# Shaping an antibody against anti-sigma F factor

Anti-sigma F factor is a bacterial protein that holds a sporulation sigma factor in check. The site in question spans several beta strands and their neighbouring loops.

Target sequence: MNQVEIRFSALLSNEAFARTAIAAFCAQLNPSMEELVEIKTLVSEAVSNAIIHGYKMDGSRDVYVNANITNKMVEIVVQDYGVGIEDIELAMQPNFSSLKNKEHSGMGFTIMQTLADDLQIRSVYGLGTKVIIKKKLMPVELEEVM

Starting antibody Fv: VH: QVQLQESGPGLVKPSETLSLTCTVSGFSVSSYHQHWVRQAPGKGLEWLGVITLLGGTAYNTPFTSRLTISVDTSKNQFSLKLSSVTAADTAVYYCARSEDMFYDHWGQGTLVTVSS VL: EIVLTQSPDFQSVTPKEKVTITCRASQSVFPMLHWYQQKPDQSPKLLIKHASTLESGIPSRFSGSGSGTDFTLTINSLEAEDAATYYCQQSDVDPWTFGQGTKLEIK

Here is the predicted structure of the unmutated complex.
Amino acid sequence: MNQVEIRFSALLSNEAFARTAIAAFCAQLNPSMEELVEIKTLVSEAVSNAIIHGYKMDGSRDVYVNANITNKMVEIVVQDYGVGIEDIELAMQPNFSSLKNKEHSGMGFTIMQTLADDLQIRSVYGLGTKVIIKKKLMPVELEEVM
Amino acid sequence: QVQLQESGPGLVKPSETLSLTCTVSGFSVSSYHQHWVRQAPGKGLEWLGVITLLGGTAYNTPFTSRLTISVDTSKNQFSLKLSSVTAADTAVYYCARSEDMFYDHWGQGTLVTVSS
Amino acid sequence: EIVLTQSPDFQSVTPKEKVTITCRASQSVFPMLHWYQQKPDQSPKLLIKHASTLESGIPSRFSGSGSGTDFTLTINSLEAEDAATYYCQQSDVDPWTFGQGTKLEIK
Repeated sequence: MNQVEIRFSALLSNEAFARTAIAAFCAQLNPSMEELVEIKTLVSEAVSNAIIHGYKMDGSRDVYVNANITNKMVEIVVQDYGVGIEDIELAMQPNFSSLKNKEHSGMGFTIMQTLADDLQIRSVYGLGTKVIIKKKLMPVELEEVM
Repeated sequence: QVQLQESGPGLVKPSETLSLTCTVSGFSVSSYHQHWVRQAPGKGLEWLGVITLLGGTAYNTPFTSRLTISVDTSKNQFSLKLSSVTAADTAVYYCARSEDMFYDHWGQGTLVTVSS
Repeated sequence: EIVLTQSPDFQSVTPKEKVTITCRASQSVFPMLHWYQQKPDQSPKLLIKHASTLESGIPSRFSGSGSGTDFTLTINSLEAEDAATYYCQQSDVDPWTFGQGTKLEIK
């Protein structure tokens, strides 16, 4: 099993760092460019939720990201210890928005459900949120026929 | 100085409700998460539940139907009510606080015996 | 529910020796694995938070390591005052759970 753990301040500038770092980690499996873009999108949405909705942009707080590779499955976990989600079922509805200072495209859960093979959200209001993403990557063996 | 102190009856009859209060000082009860943890005689620690600084609650699975944790900000207290107790609920009960999901301060504990 | 399994259940150790206690979680709990010390008739006391961070005021002979499912508490150069029961605790997934405890005795 191959694993990486990163911790960083809840600043929007670190979203780019996080998605780049995790995508580089996943690149070891030689995924397609489409799969890498999907991973970046998944990480970006989960981390943006932690920073904006979880911590309300409090840069003194930390976001934790773990990624591990077992066989061809990548599991990515994004954890915050912010305000959490009061009603998970409501937050999972396609048109939900929980924060007004972020653009509509940062909403997140619908796109994450579309791109992930499995998505789990665990949260207690006041204790934070854990987003667990599983995605199967298929090595691109025939692309080199090129 | 941060302190937590449990209080309540040391003896409760089976089928009745165990009621405990934790009085805190040196901090506001609404500024931290407040937990109850118990330890049966000769046994390990068992988390019962939490009331968060935002008022959210979470209870350990065996207790979801019997346990209520509440806070009284005006008295700087939080409390536990455990209904329908049996001898299996005999334990030392601790209150504890957390900010970062670990318990940094604990009360002294109070023994509650459930006996007819 | 996440089960934490400590090993060993009991250990008799000589002062000045290194002691290693393990905690295995039934699924990943990174980073929320913490260690507590409980002396007889006392409340638990936090030793290690977030797997490896030493709590302020705890002697440097205590250290923690691990990630994912496998965690270790190490006492380097055991002292007589370290005789106690040690618990790991996870707060990654509710319900928050404790390991069954490891009792250390001096001998």

The target's strands offer charged residues (E5, R7, R122, K130) alongside Y64 and V124, while its loops present Y81, V83, Y125 and G126, next to strand residue L127. Antibody residues are marked HC (heavy chain) or LC (light chain) and numbered sequentially along each chain. Unmarked residues belong to the target. All structures and outcomes here are computed, not measured.

## 1. HC H33N + LC S91Y

How does this candidate compare with the starting design?

Result: Its predicted affinity is far higher, and it becomes the incumbent, the design to beat.

LC S91 has no steady contact, whereas tyrosine reaches Y81 and L127 and hydrogen-bonds to the L127 backbone. HC N33 gives up histidine's hydrogen bond to the G126 backbone and only grazes G126 and L127. Nearby, LC D92 gains a salt bridge with R122. Neither mutation can be credited alone.

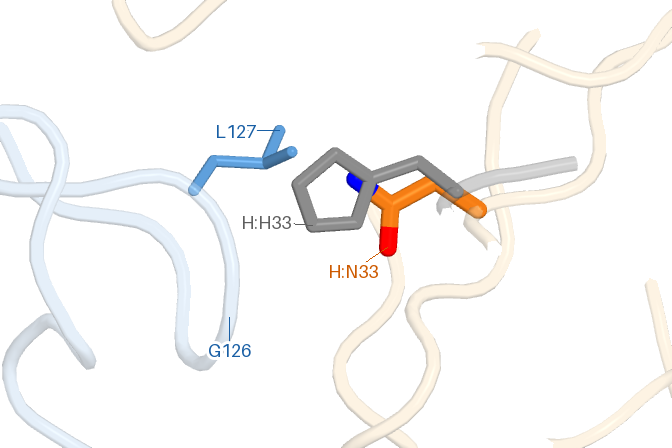
HC H33N beside G126 and L127, with the old side chain gray, the new one orange and target residues blue. Only one of the repeated predictions is pictured each time, with dashes for its possible hydrogen bonds; the text goes by what most predictions agree on, which may be fewer bonds.

## 2. HC G56N

What does this mutation do to binding?

Result: Predicted binding is greatly reduced.

HC G56 only brushes Y125, and with asparagine the antibody cannot be placed reliably. The loop may need glycine's small size or backbone freedom.

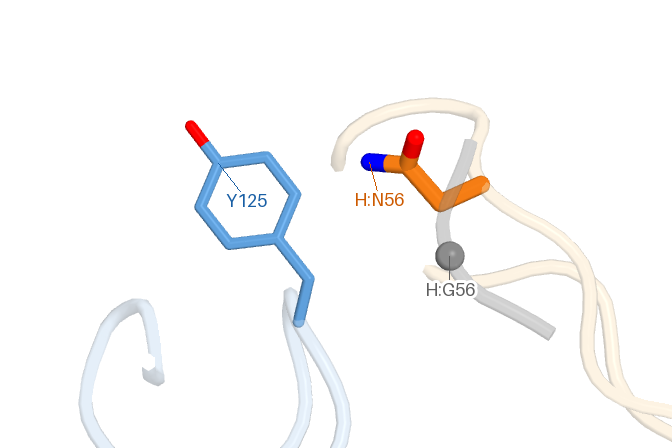
HC G56N beside Y125.

## 3. HC L54D + HC G56A + LC Y91R

Does this candidate bind more or less tightly than the incumbent?

Result: Much less tightly, by prediction.

Aspartate loses HC L54's packing against V83, Y125 and G126, while HC A56 makes only glancing contact. LC R91 keeps the contacts tyrosine made. The antibody shifts, and HC T52 loses its hydrogen bond to the Y125 backbone. Charge on a nonpolar patch is a plausible cause, though not an isolated one.

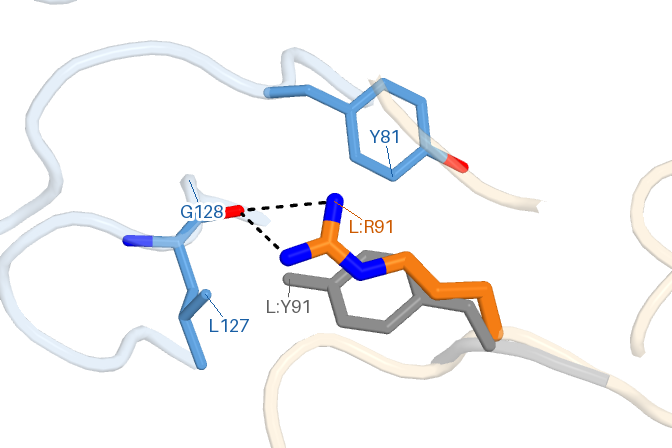
LC Y91R with Y81, L127 and G128.

## 4. HC M101Q

How does glutamine here measure up?

Result: It closely matches the incumbent in predicted affinity and is not kept.

Both side chains rest against Y81, suggesting that this contact tolerates a polar residue of similar length.

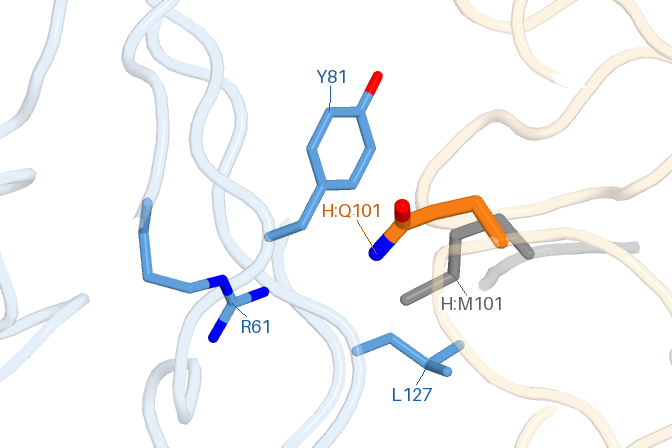
HC M101Q with R61, Y81 and L127.

## 5. HC T52Y + LC V93L

What follows from enlarging these two side chains?

Result: Computed binding drops sharply.

In the incumbent, HC T52 hydrogen-bonds to the Y125 backbone and lies against G126 and L127, while LC V93 fits against R122, S123, V124, G128 and T129. The candidate has no dependable binding orientation. Either position may lack room for extra bulk.

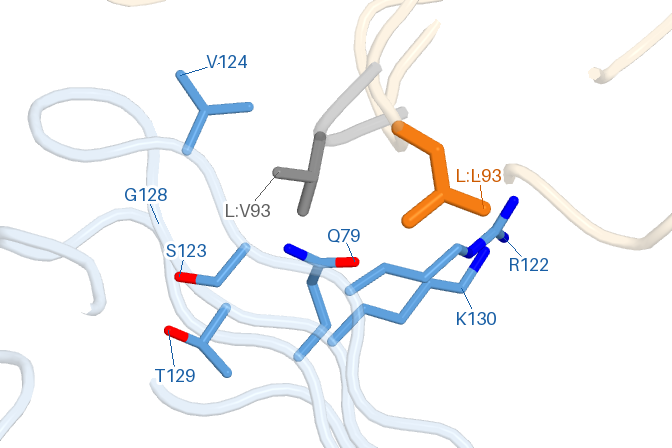
LC V93L overlaid on the earlier design's pose, near R122, S123, V124, G128 and T129.

## 6. LC P31D

Does aspartate here make binding tighter or looser?

Result: Tighter in the prediction, making this the new incumbent.

Proline's contact with Y64 gives way to a salt bridge with R7, and neighbouring LC F30 gains contact with V65 and Q79. Pairing an acid with the target's arginine appears to outweigh losses elsewhere, including the salt bridge between LC D92 and R122.

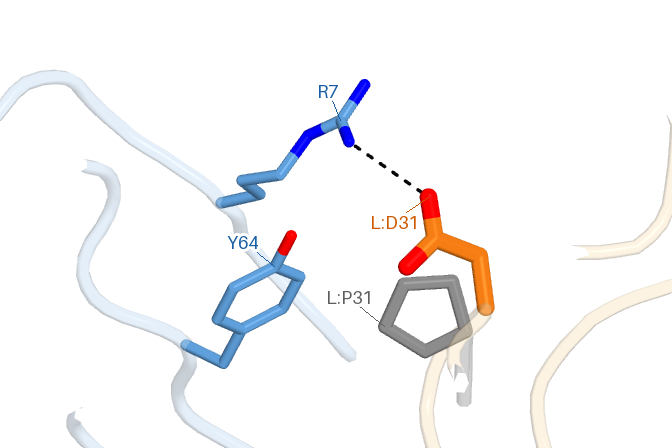
LC P31D with R7 and Y64.

## 7. HC L54K

How does lysine compare with the incumbent's leucine?

Result: It falls far short in predicted affinity.

Lysine still touches V83, Y125 and G126, so the contacts alone do not explain the drop. One inference is that this patch shields the charge from water without offering it a partner.

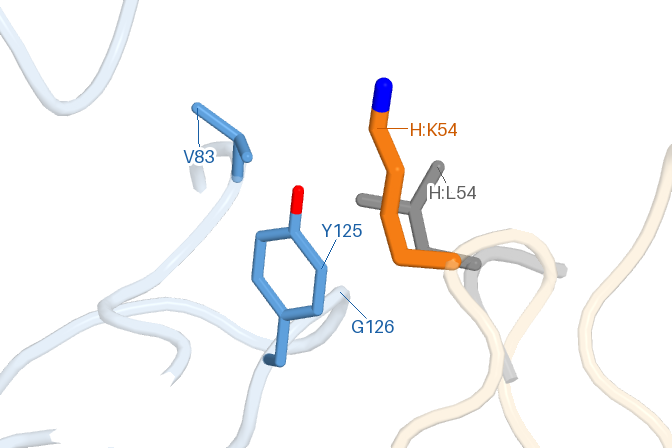
HC L54K with V83, Y125 and G126.

## 8. HC L53N + LC D94P

What is the effect of this pair?

Result: Modelled binding is much weaker.

HC N53 grazes G126, where leucine had no steady contact. LC P94 trades aspartate's faint touch on R122 for packing against V124. Meanwhile, LC Y91 loses its hydrogen bond to L127, and LC V93 leaves G128 and T129. Either mutation could be responsible.

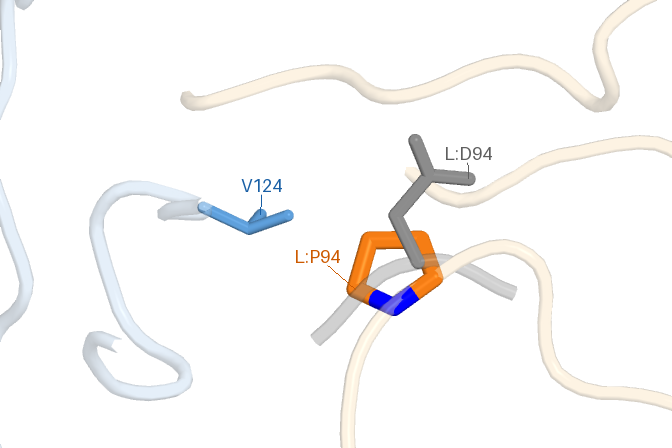
LC D94P beside V124.

## 9. HC T52A + HC L54K

Does this candidate hold the target more or less firmly?

Result: Far less firmly, according to the prediction.

Alanine removes HC T52's hydroxyl, the likely partner for the Y125 backbone, and no reliable pose emerges. Since HC L54K is damaging alone, alanine's share is unknown.

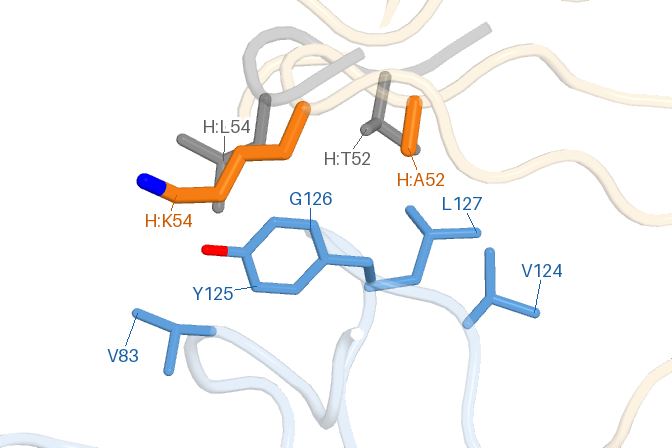
HC T52A + HC L54K with V83 and V124 through L127.

## 10. HC L53N + HC L54K + LC D94P

How does this combination stand against the incumbent?

Result: Its expected affinity is far lower.

HC K54 lacks leucine's contact with V83, HC N53 and LC P94 only skim the target, and LC Y91 loses both its Y81 packing and its L127 hydrogen bond. Combining candidates 7 and 8 rescues neither.

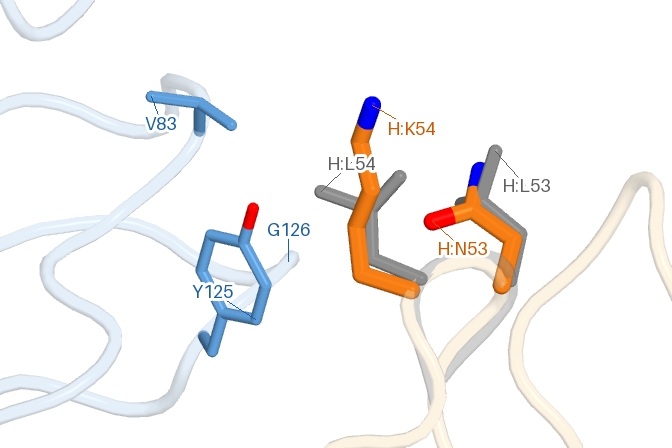
HC L53N + HC L54K with V83, Y125 and G126.

## 11. HC L54K + HC M101Q + LC S52T

What do these mutations mean for binding?

Result: A large predicted loss.

HC Q101 preserves the Y81 contact, and LC position 52 stays clear of the target. HC K54 again misses V83 and, given candidate 7, is the likeliest cause.

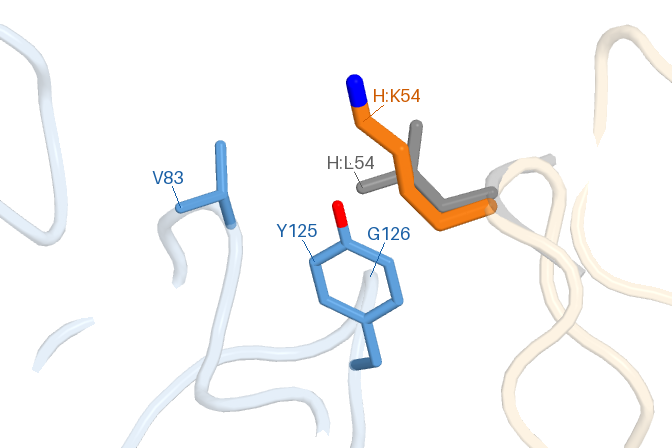
HC L54K near V83, Y125 and G126.

## 12. HC M101Q + HC Y103F

Is binding stronger or weaker with this pair?

Result: About equally strong by prediction, so the incumbent stays.

Glutamine again stands in for methionine against Y81, and neither aromatic residue at HC position 103 steadily touches the target. LC D92 regains its R122 salt bridge without evident benefit.

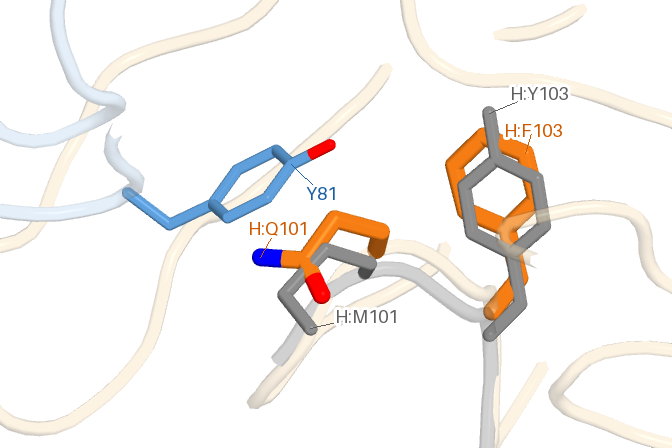
HC M101Q + HC Y103F with Y81.

## 13. HC V29I + HC T52A + HC L54K

How does this trio compare with the incumbent?

Result: It trails far behind in computed affinity.

HC V29 has no steady target contact, and enlarging it does not offset replacing HC T52 and HC L54, which grip the Y125 loop. As in candidate 9, the antibody's placement is uncertain.

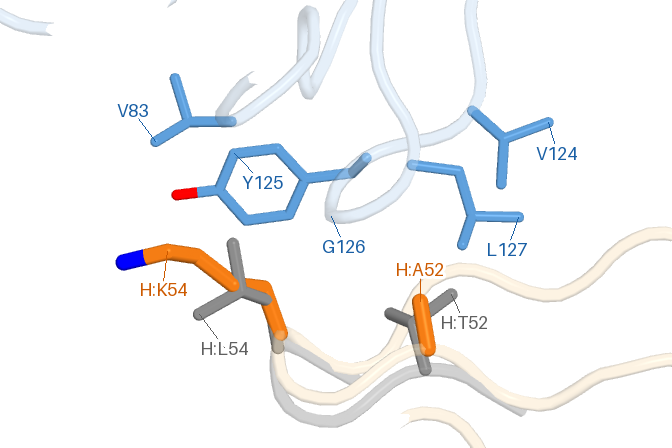
HC T52A + HC L54K near V83 and V124 through L127.

## 14. LC S52T

What does this mutation do by itself?

Result: Predicted binding is essentially unaltered, and the incumbent stays.

Neither serine nor threonine makes steady contact, so the added methyl group probably has little to act on.

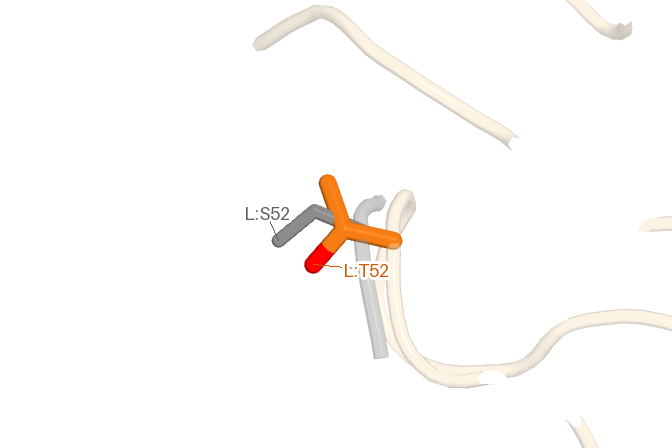
LC S52T, with no target residue close enough to draw.

## 15. LC S52T + LC Y91S + LC D94P

Does this candidate bind more or less tightly?

Result: More tightly in the model, and all three mutations are kept.

Restoring LC S91 gives up tyrosine's packing and hydrogen bond, leaving a light touch on Y81. LC P94 now lies against V124 and L127, where aspartate only brushed R122. LC D31 gains a hydrogen bond to Y64 and LC D92 gains one to Y81, while LC T52 remains off the interface.

Proline may fit this loop better alongside the smaller LC S91. However, both earlier LC D94P candidates also carried HC L53N, which could instead explain their losses.

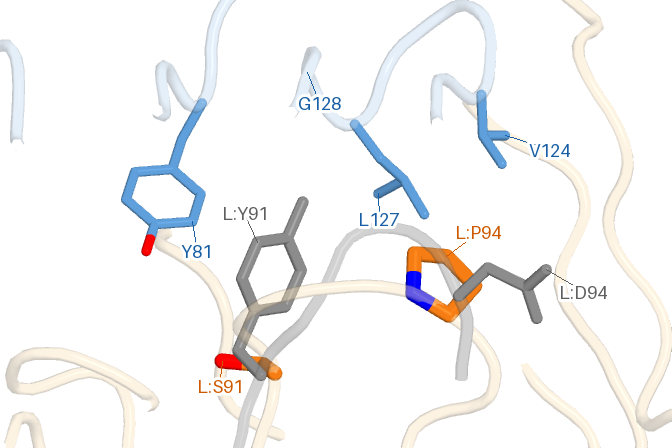
LC Y91S + LC D94P with Y81, V124, L127 and G128.

## What this target wants

Candidate 15 is the overall best, with far stronger predicted binding than the start. Its net mutations are HC H33N + LC P31D + LC S52T + LC D94P.

Final sequence: VH: QVQLQESGPGLVKPSETLSLTCTVSGFSVSSYNQHWVRQAPGKGLEWLGVITLLGGTAYNTPFTSRLTISVDTSKNQFSLKLSSVTAADTAVYYCARSEDMFYDHWGQGTLVTVSS VL: EIVLTQSPDFQSVTPKEKVTITCRASQSVFDMLHWYQQKPDQSPKLLIKHATTLESGIPSRFSGSGSGTDFTLTINSLEAEDAATYYCQQSDVPPWTFGQGTKLEIK

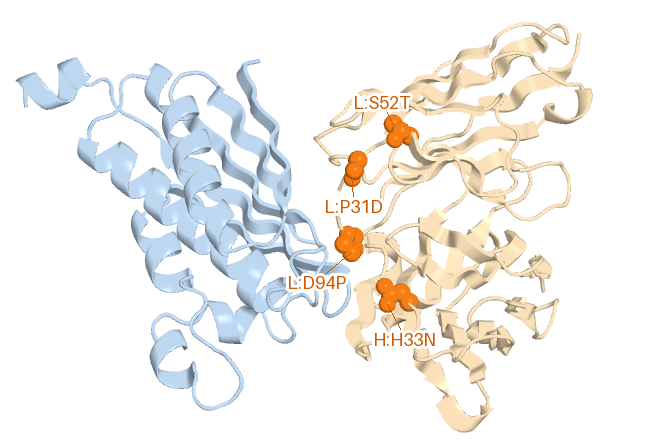
The final complex, with the target pale blue, the antibody pale orange and side chains that differ from the start as orange spheres.

On the heavy chain, the predictions favor preserving the loop that meets V83 and Y125 through L127: a small hydrogen-bonding threonine at HC 52, a nonpolar leucine at HC 54 and glycine at HC 56. Against Y81, HC 101 accepts methionine or glutamine.

On the light chain, they favor acids facing the target's basic residues, with LC D31 at R7 and LC D92 at K130. Nonpolar packing surrounds these pairs, from LC F30 and LC M32 around Y64, LC V93 against K130, and LC P94 against V124 and L127. Tyrosine at LC 91 is dispensable in that arrangement.

The predictions most clearly disfavor lysine at HC 54 and asparagine at HC 56, each costly alone. HC L54D, HC L53N, LC V93L and replacements for HC T52 also look risky, though they appear only in combination with other mutations.